User: The target is the N-terminal domain of a Lachnospiraceae resolvase, with this sequence: MENQKHQYTALYERTNHMSGPYELNGILTQKELLTEYAKSHNFSEIKHYSDEGVSGTKFDRPTLNELLREAEAGNISTVIVKDVSRIGREMVAVLHIVAELKKNNVRVITVAEGLDTCSEAWKGVL

The starting minibinder is: MSEYEELLKRVFPGSDEDKKKAEKVLKFAEKNFDDFREEVADLGLEEILKFFDKKLDEFAEELDDDDDDDVYSAIQGVFIKFIADYKEEKEQ

Backbone model:
């Protein structure tokens, strides 16, 4: 029996302004943090999605929108972000994005808060 | 409070200015969270999040940093931790 489904772990990074390489929450720092997290937790097949200099609003995030389309297509198993604010500045908007990902069977992890939609302790928080 | 401190260290690692912002966020949590438990009682998740979106905007404005992603990260993280703890308390 052949494995006919290939899914990857999406690592999403976002800043609201162009970032320098040493900024605390800049794109490079987020990429390094998320890559290390994925390796240490045995997430393989990673792909970075980055929106640099893009507001945390719904309409200004072309790479997040691409990620959501890939999730709908069944290509993504897990999305990992540094923290909730990368998904959005409004918690209600974050709820709706996380709900869309969950509808498409995508696990969502936020490293800073420890949110994990597959964890019983976090079930129903978002 | 140590869990909130550890969360904020992950959001604000490093500078003395970041430590001052983290302390302000912690003081906000200590001052308000007992009252928040009463205000969100019997609300559904979306209404709880709407309540916290209003508080998020108020506190970010109070810090004079309402355009700062890192401030939003800190406040949202604290609110998410509160919601998780609140729901765990209600299940037990």
């Amino acid at each position: 029996m052949e494995n006919q489904k290939h899914q990857y772990t999406a690592l999403y990074e976002r800043t609201n302004h162009m970032s320098g390489p040493y900024e605390l929450n800049g794109i490079l720092t987020q990429k390094e943090l998320l890559t290390e997290y994925a390796k240490s937790h045995n997430f393989s097949e990673i792909k970075h999605y980055s929106d640099e200099g893009v507001s945390g609003t719904k309409f200004d995030r072309p790479t997040l929108n691409e990620l959501l389309r890939e999730a709908e297509a069944g290509n993504i198993s897990t999305v990992i972000v540094k923290d909730v604010s990368r998904i959005g500045r409004e918690m209600v908007a974050v709820l709706h994005i996380v709900a869309e990902l969950k509808k498409n069977n995508v696990r969502v992890i936020t490293v800073a808060e420890g949110l994990d939609t597959c964890s019983e302790a976090w079930k129903g928080v978002l | 409070m140590s869990e909130y401190e550890e969360l904020l260290k992950r959001v604000f690692p490093g500078s003395d200015e970041d430590k001052k912002k983290a302390e302000k966020v912690l003081k906000f949590a200590e001052k308000n969270f007992d009252d928040f438990r009463e205000e969100v009682a019997d609300l559904g998740l979306e209404e709880i999040l709407k309540f916290f979106d209003k508080k998020l905007d108020e506190f970010a404005e109070e810090l004079d940093d309402d355009d700062d992603d890192d401030v939003y990260s800190a406040i949202q993280g604290v609110f998410i931790k509160f919601i998780a703890d609140y729901k765990e308390e209600k299940e037990q």

Advisor: Every structure and outcome here reflects how a prediction model sees the interface, and none is a laboratory measurement.

User: What does Y72R, in the binder's helix 4, do?

Advisor: Predicted binding is improved, and this mutant becomes the current lead. The tyrosine rests against target R89. The arginine keeps that contact and adds a hydrogen bond to the R89 backbone, while binder Q76 gains contact with target V84 and M91. These gains may outweigh having two positive charges side by side and losing the salt bridge from binder D67 to R89.

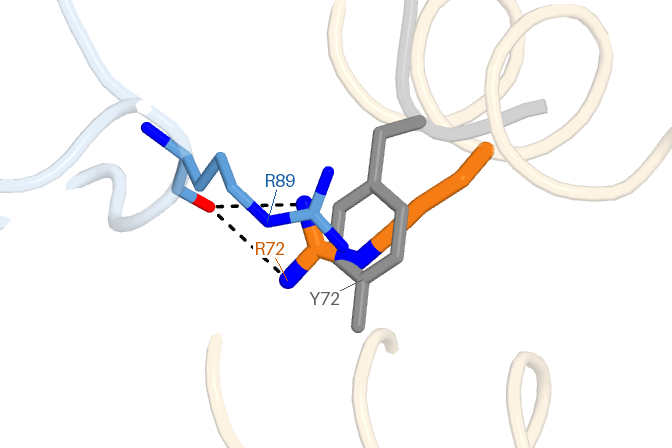
Y72R beside target R89, with the old side chain in gray, the new one in orange and the target residue in blue. Only one of the repeated predictions is pictured each time, with dashes for its possible hydrogen bonds; only those that persist from model to model count as bonds in the text.

User: What about L7K with R10F, both in helix 1?

Advisor: The calculation disfavors the pair. K7 keeps the leucine's contact with target E113 and adds A112. F10 lies against target L33, V111 and A112, but cannot make the arginine's hydrogen bond to the A112 backbone. That loss may matter, though the effects of the two substitutions cannot be separated.

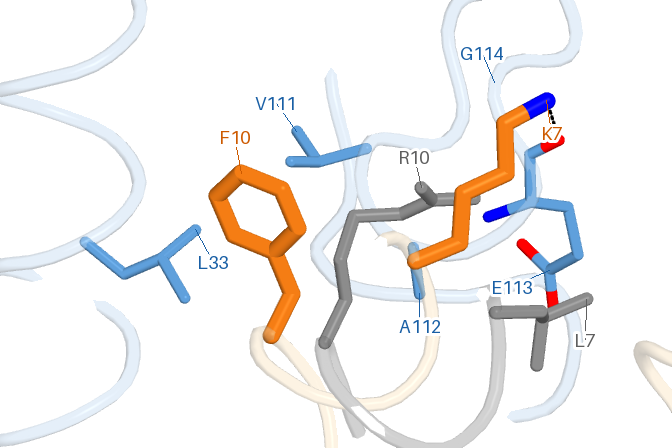
L7K and R10F near target L33, V111, A112 and E113.

User: How does Q76L fare, in helix 4?

Advisor: It is predicted to diminish binding. Leucine keeps the glutamine's contacts with target V84, S85 and M91 and adds E90, but the hydrogen bond to the G88 backbone disappears. This stretch of target loop seems to want a polar partner, which a hydrocarbon side chain cannot supply.

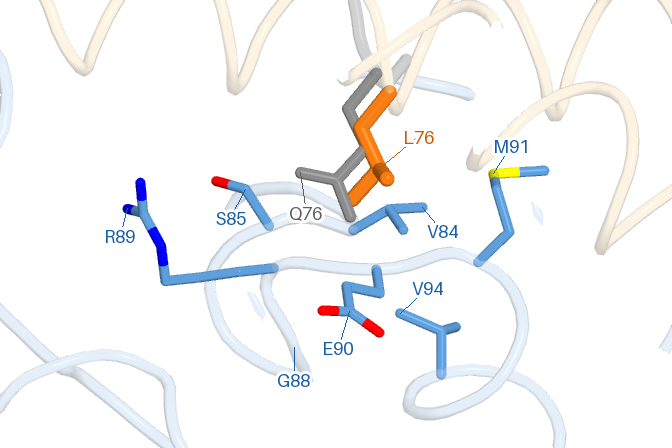
Q76L among target V84, S85, G88, E90 and M91.

User: And I80M, a turn further along?

Advisor: Predicted binding is essentially unchanged, so the current lead keeps I80. Isoleucine sits in a hydrophobic patch formed by target V84, M91, W122 and L126, whereas methionine holds only V84 and M91. The shorter contact list does not explain the tie, but the site apparently tolerates another sizable nonpolar side chain.

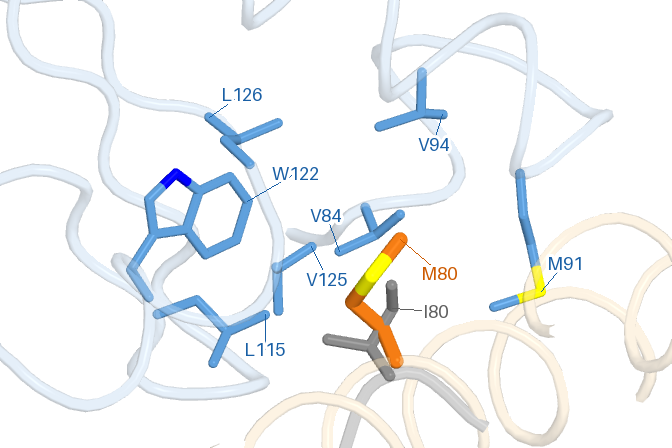
I80M with target V84, M91, W122 and L126.

User: What happens if position 72 takes the opposite charge, with R72E?

Advisor: That substitution is predicted to be deleterious. Although glutamate might be expected to attract target R89, it only grazes it, giving up the arginine's close contact and backbone hydrogen bond. Binder S73 picks up a hydrogen bond to R89, apparently without compensating. Lying along R89 seems to count for more here than complementing its charge.

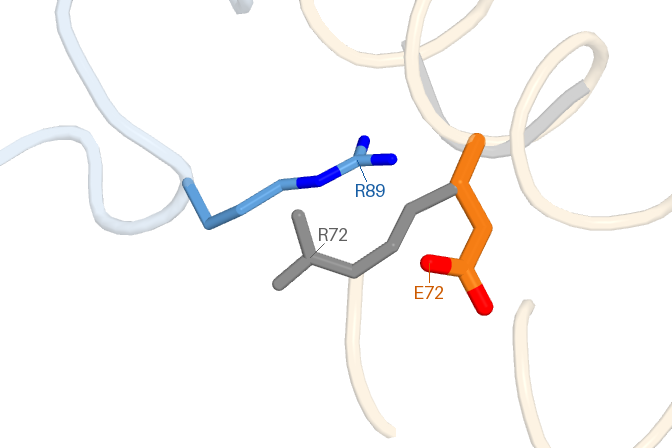
R72E next to target R89.

User: What comes of L7E in helix 1 together with S73T in helix 4?

Advisor: Predicted binding is sharply reduced. L7 leans on target E113, while E7 hardly reaches it or A112, perhaps because the two glutamates repel. T73 keeps the serine's hydrogen bonds to target S85 and R86, and its extra methyl group accompanies closer contact with D83 and S85. Either substitution could be responsible.

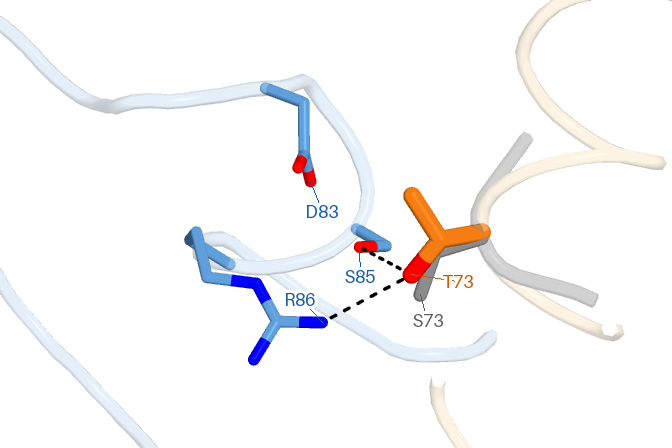
S73T, from the L7E and S73T mutant, with target D83, S85 and R86.

User: How about D18F, in helix 2?

Advisor: It is disfavored by the calculation. The aspartate only brushes target L24, and phenylalanine settles against it, a reasonable hydrophobic pairing. However, binder Q76, I80 and A84 lose contact with target V84, L126 and V125, respectively. The local gain may come at the expense of how helix 4 sits.

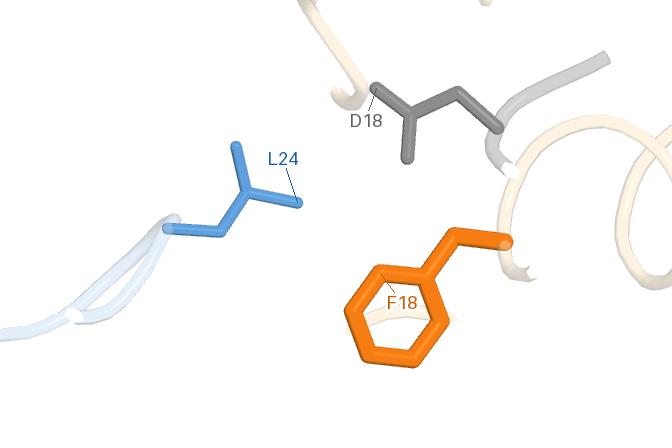
D18F beside target L24.

User: What is the effect of F79H, in helix 4?

Advisor: This mutant is predicted to bind more weakly. Phenylalanine lies against target M91, while the smaller, more polar histidine scarcely meets it. The salt bridge from binder D69 to target R89 also goes. A nonpolar ring is probably the better neighbor for that methionine.

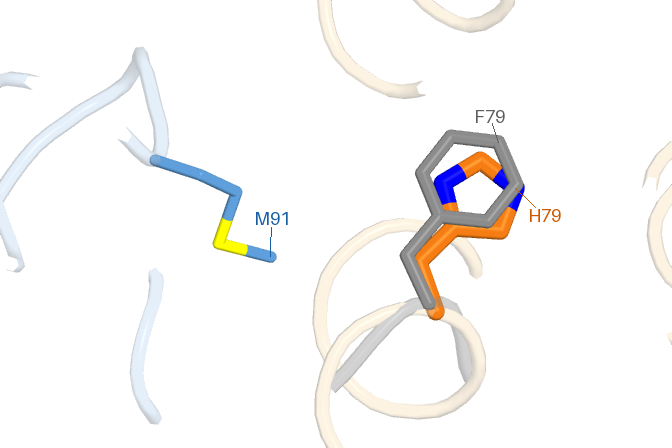
F79H next to target M91.

User: And V11M in helix 1, combined with S73A?

Advisor: Together they are predicted to boost binding, and both pass into the current lead. V11 only skims target L24 and A112, whereas the longer methionine reaches D83 and A112. A73 gives up the serine's hydrogen bonds to target S85 and R86, so those bonds are evidently dispensable in this combination. Better filling at position 11 is a plausible cause, but neither substitution is tested alone.

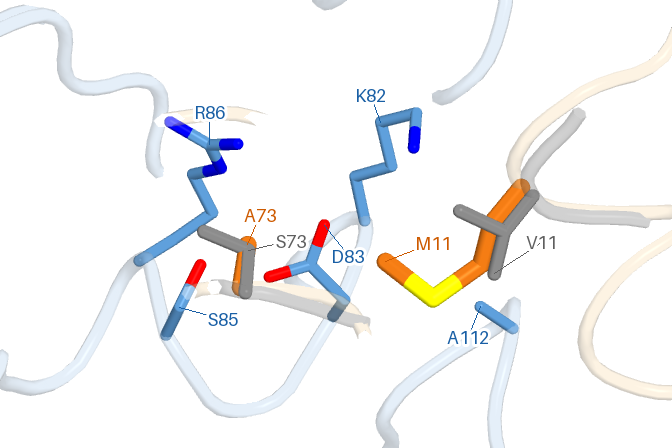
V11M and S73A with target D83, S85, R86 and A112.

User: What does D53T do, in helix 3?

Advisor: It is predicted to be strongly deleterious. D53 nestles against target E90 and M91 and hydrogen-bonds to the backbone of both M91 and V92. Threonine keeps the E90 contact but bonds only to M91, and binder R72 loses its bond to the R89 backbone. A carboxylate is well suited to capping the exposed backbone NH groups where a helix begins, which is probably what the aspartate does here.

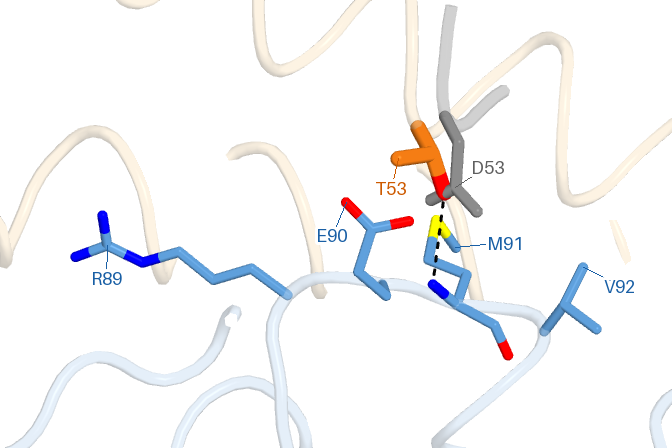
D53T with target E90, M91 and V92.

User: What if D53S is paired with D18F?

Advisor: The calculation heavily disfavors this mutant. S53 makes only faint contact with target E90, M91 and V92, and the aspartate's backbone hydrogen bonds are gone. F18 finds no lasting partner, where D18 brushes target L24. D18F alone carries a smaller predicted penalty on an earlier lead, so the loss of D53 is the likelier main cause.

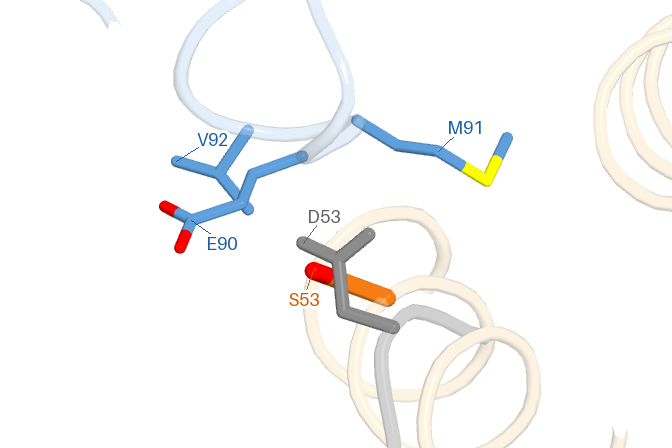
D53S, from the D18F and D53S mutant, with target E90, M91 and V92.

User: How does I83A, in helix 4, turn out?

Advisor: Predicted binding is reduced. Isoleucine touches target V125, and alanine appears too short to reach it. Binder I80 also loses target E113, and R72 loses its backbone bond to R89, suggesting that this hydrophobic contact helps seat the whole helix.

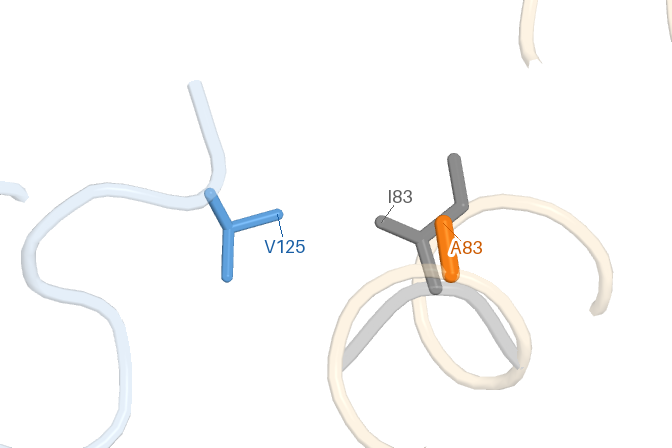
I83A near target V125.

User: What about M1S, at the binder's N terminus?

Advisor: It is predicted to be beneficial and joins the current lead. Neither methionine nor serine makes a persistent contact with the target. The only gain is far along the chain, where binder K87 meets target V125, so the contacts offer no direct explanation.

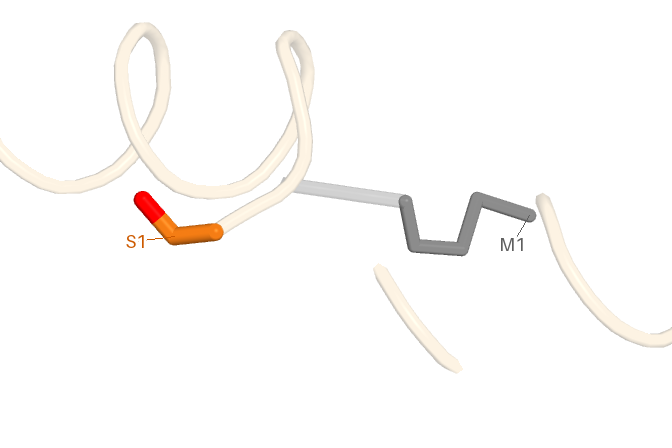
M1S with the old binder laid onto the new pose and no target residue near enough to draw.

User: What follows from F12L, in the loop after helix 1, plus Q76H?

Advisor: The pair is predicted to diminish binding. F12 rests on target L24, a contact that leucine fails to hold. H76 stays against target S85 and M91, but its hydrogen bond goes to the backbone of R89 instead of G88. Binder K81 also lets go of target E113, and D69 loses its salt bridge to R89. The cost cannot be assigned to one substitution.

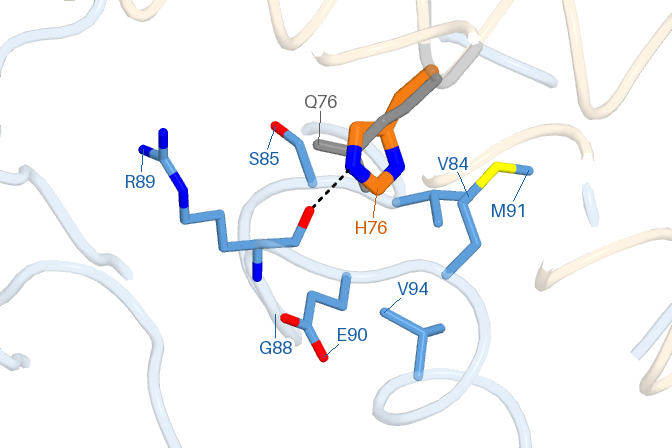
Q76H, from the F12L and Q76H mutant, with target S85, G88, R89 and M91.

User: And Q76L alongside Y86F, also in helix 4?

Advisor: This combination is disfavored by the calculation. L76 touches target S85, R89 and M91, but again lacks the glutamine's bond to the G88 backbone. Position 86 stays clear of the target with either ring. Since Q76L alone is also predicted to be deleterious, it is the more probable cause.

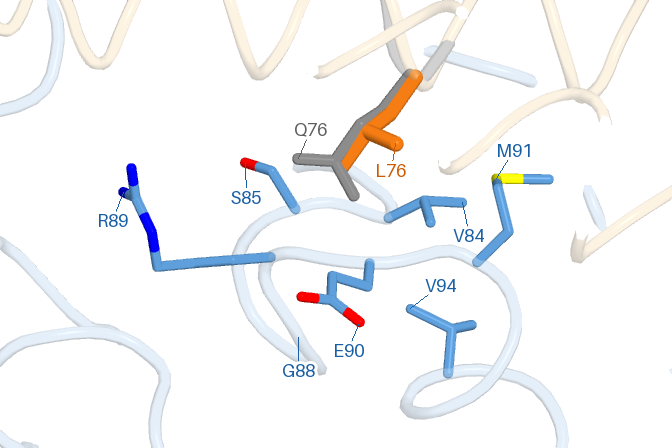
Q76L, from the Q76L and Y86F mutant, with target S85, G88, R89 and M91.

User: What does A84V do, in the same helix?

Advisor: Predicted binding drops. Alanine fits against target W122, whereas valine contacts A121 and V125 instead. Over in helix 3, binder E46 loses both its contact with target L95 and its hydrogen bond to H96. The branched side chain may be too bulky to sit beside W122 without shifting the binder.

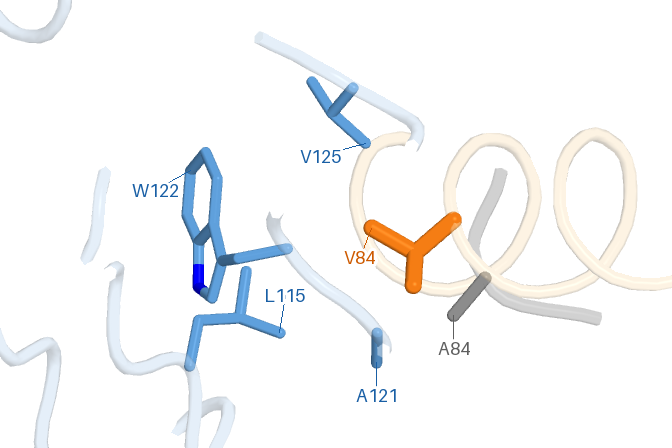
A84V with target A121, W122 and V125.

User: How does restoring tyrosine with R72Y fare when combined with K87M, late in helix 4?

Advisor: The mutant is predicted to be deleterious. Y72 lies against target R89 and this time bonds to its backbone just as arginine does, so that bond alone may not explain the earlier preference for arginine. M87 still touches target G124, but loses the lysine's contact with V125 and its hydrogen bond to the G124 backbone. Both substitutions could contribute.

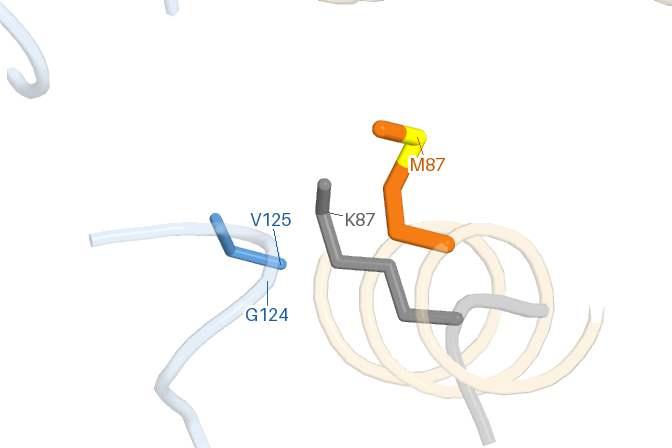
K87M, from the R72Y and K87M mutant, with target G124 and V125.

User: Which design comes out best overall, and what does this target want from a binder?

Advisor: The best carries M1S, V11M, Y72R and S73A. The calculation favors it over the start by a wide margin and is confident in its interface. Its sequence is: SSEYEELLKRMFPGSDEDKKKAEKVLKFAEKNFDDFREEVADLGLEEILKFFDKKLDEFAEELDDDDDDDVRAAIQGVFIKFIADYKEEKEQ

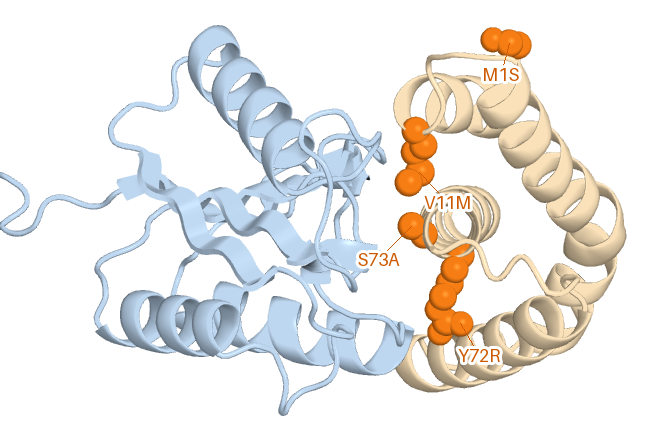
The whole final complex, with the target in pale blue, the binder in pale orange and side chains that differ from the start as orange spheres.

The predictions favor hydrogen bonds to the target's backbone from G88 to V92. The clearest requirement is aspartate at binder position 53, facing target M91 and V92, with glutamine at 76 for G88 and arginine at 72 along R89. Binder R10 and K87 also bond to backbone, at A112 and G124, though their replacements appear only in pairs.

Around these bonds, the predictions favor nonpolar side chains of the right size: phenylalanine at 79 near target M91, isoleucine or methionine at 80 against V84 and M91, isoleucine at 83 against V125, and a small alanine at 84 beside W122. Methionine at 11, reaching target D83 and A112, is favored together with alanine at 73.

They argue against small hydroxyl side chains at 53, leucine at 76, histidine at 79, trimming 83 or enlarging 84. Pairing charges by sight, as with glutamate at 72, and adding an outlying hydrophobic contact, as with phenylalanine at 18, are also predicted to weaken binding.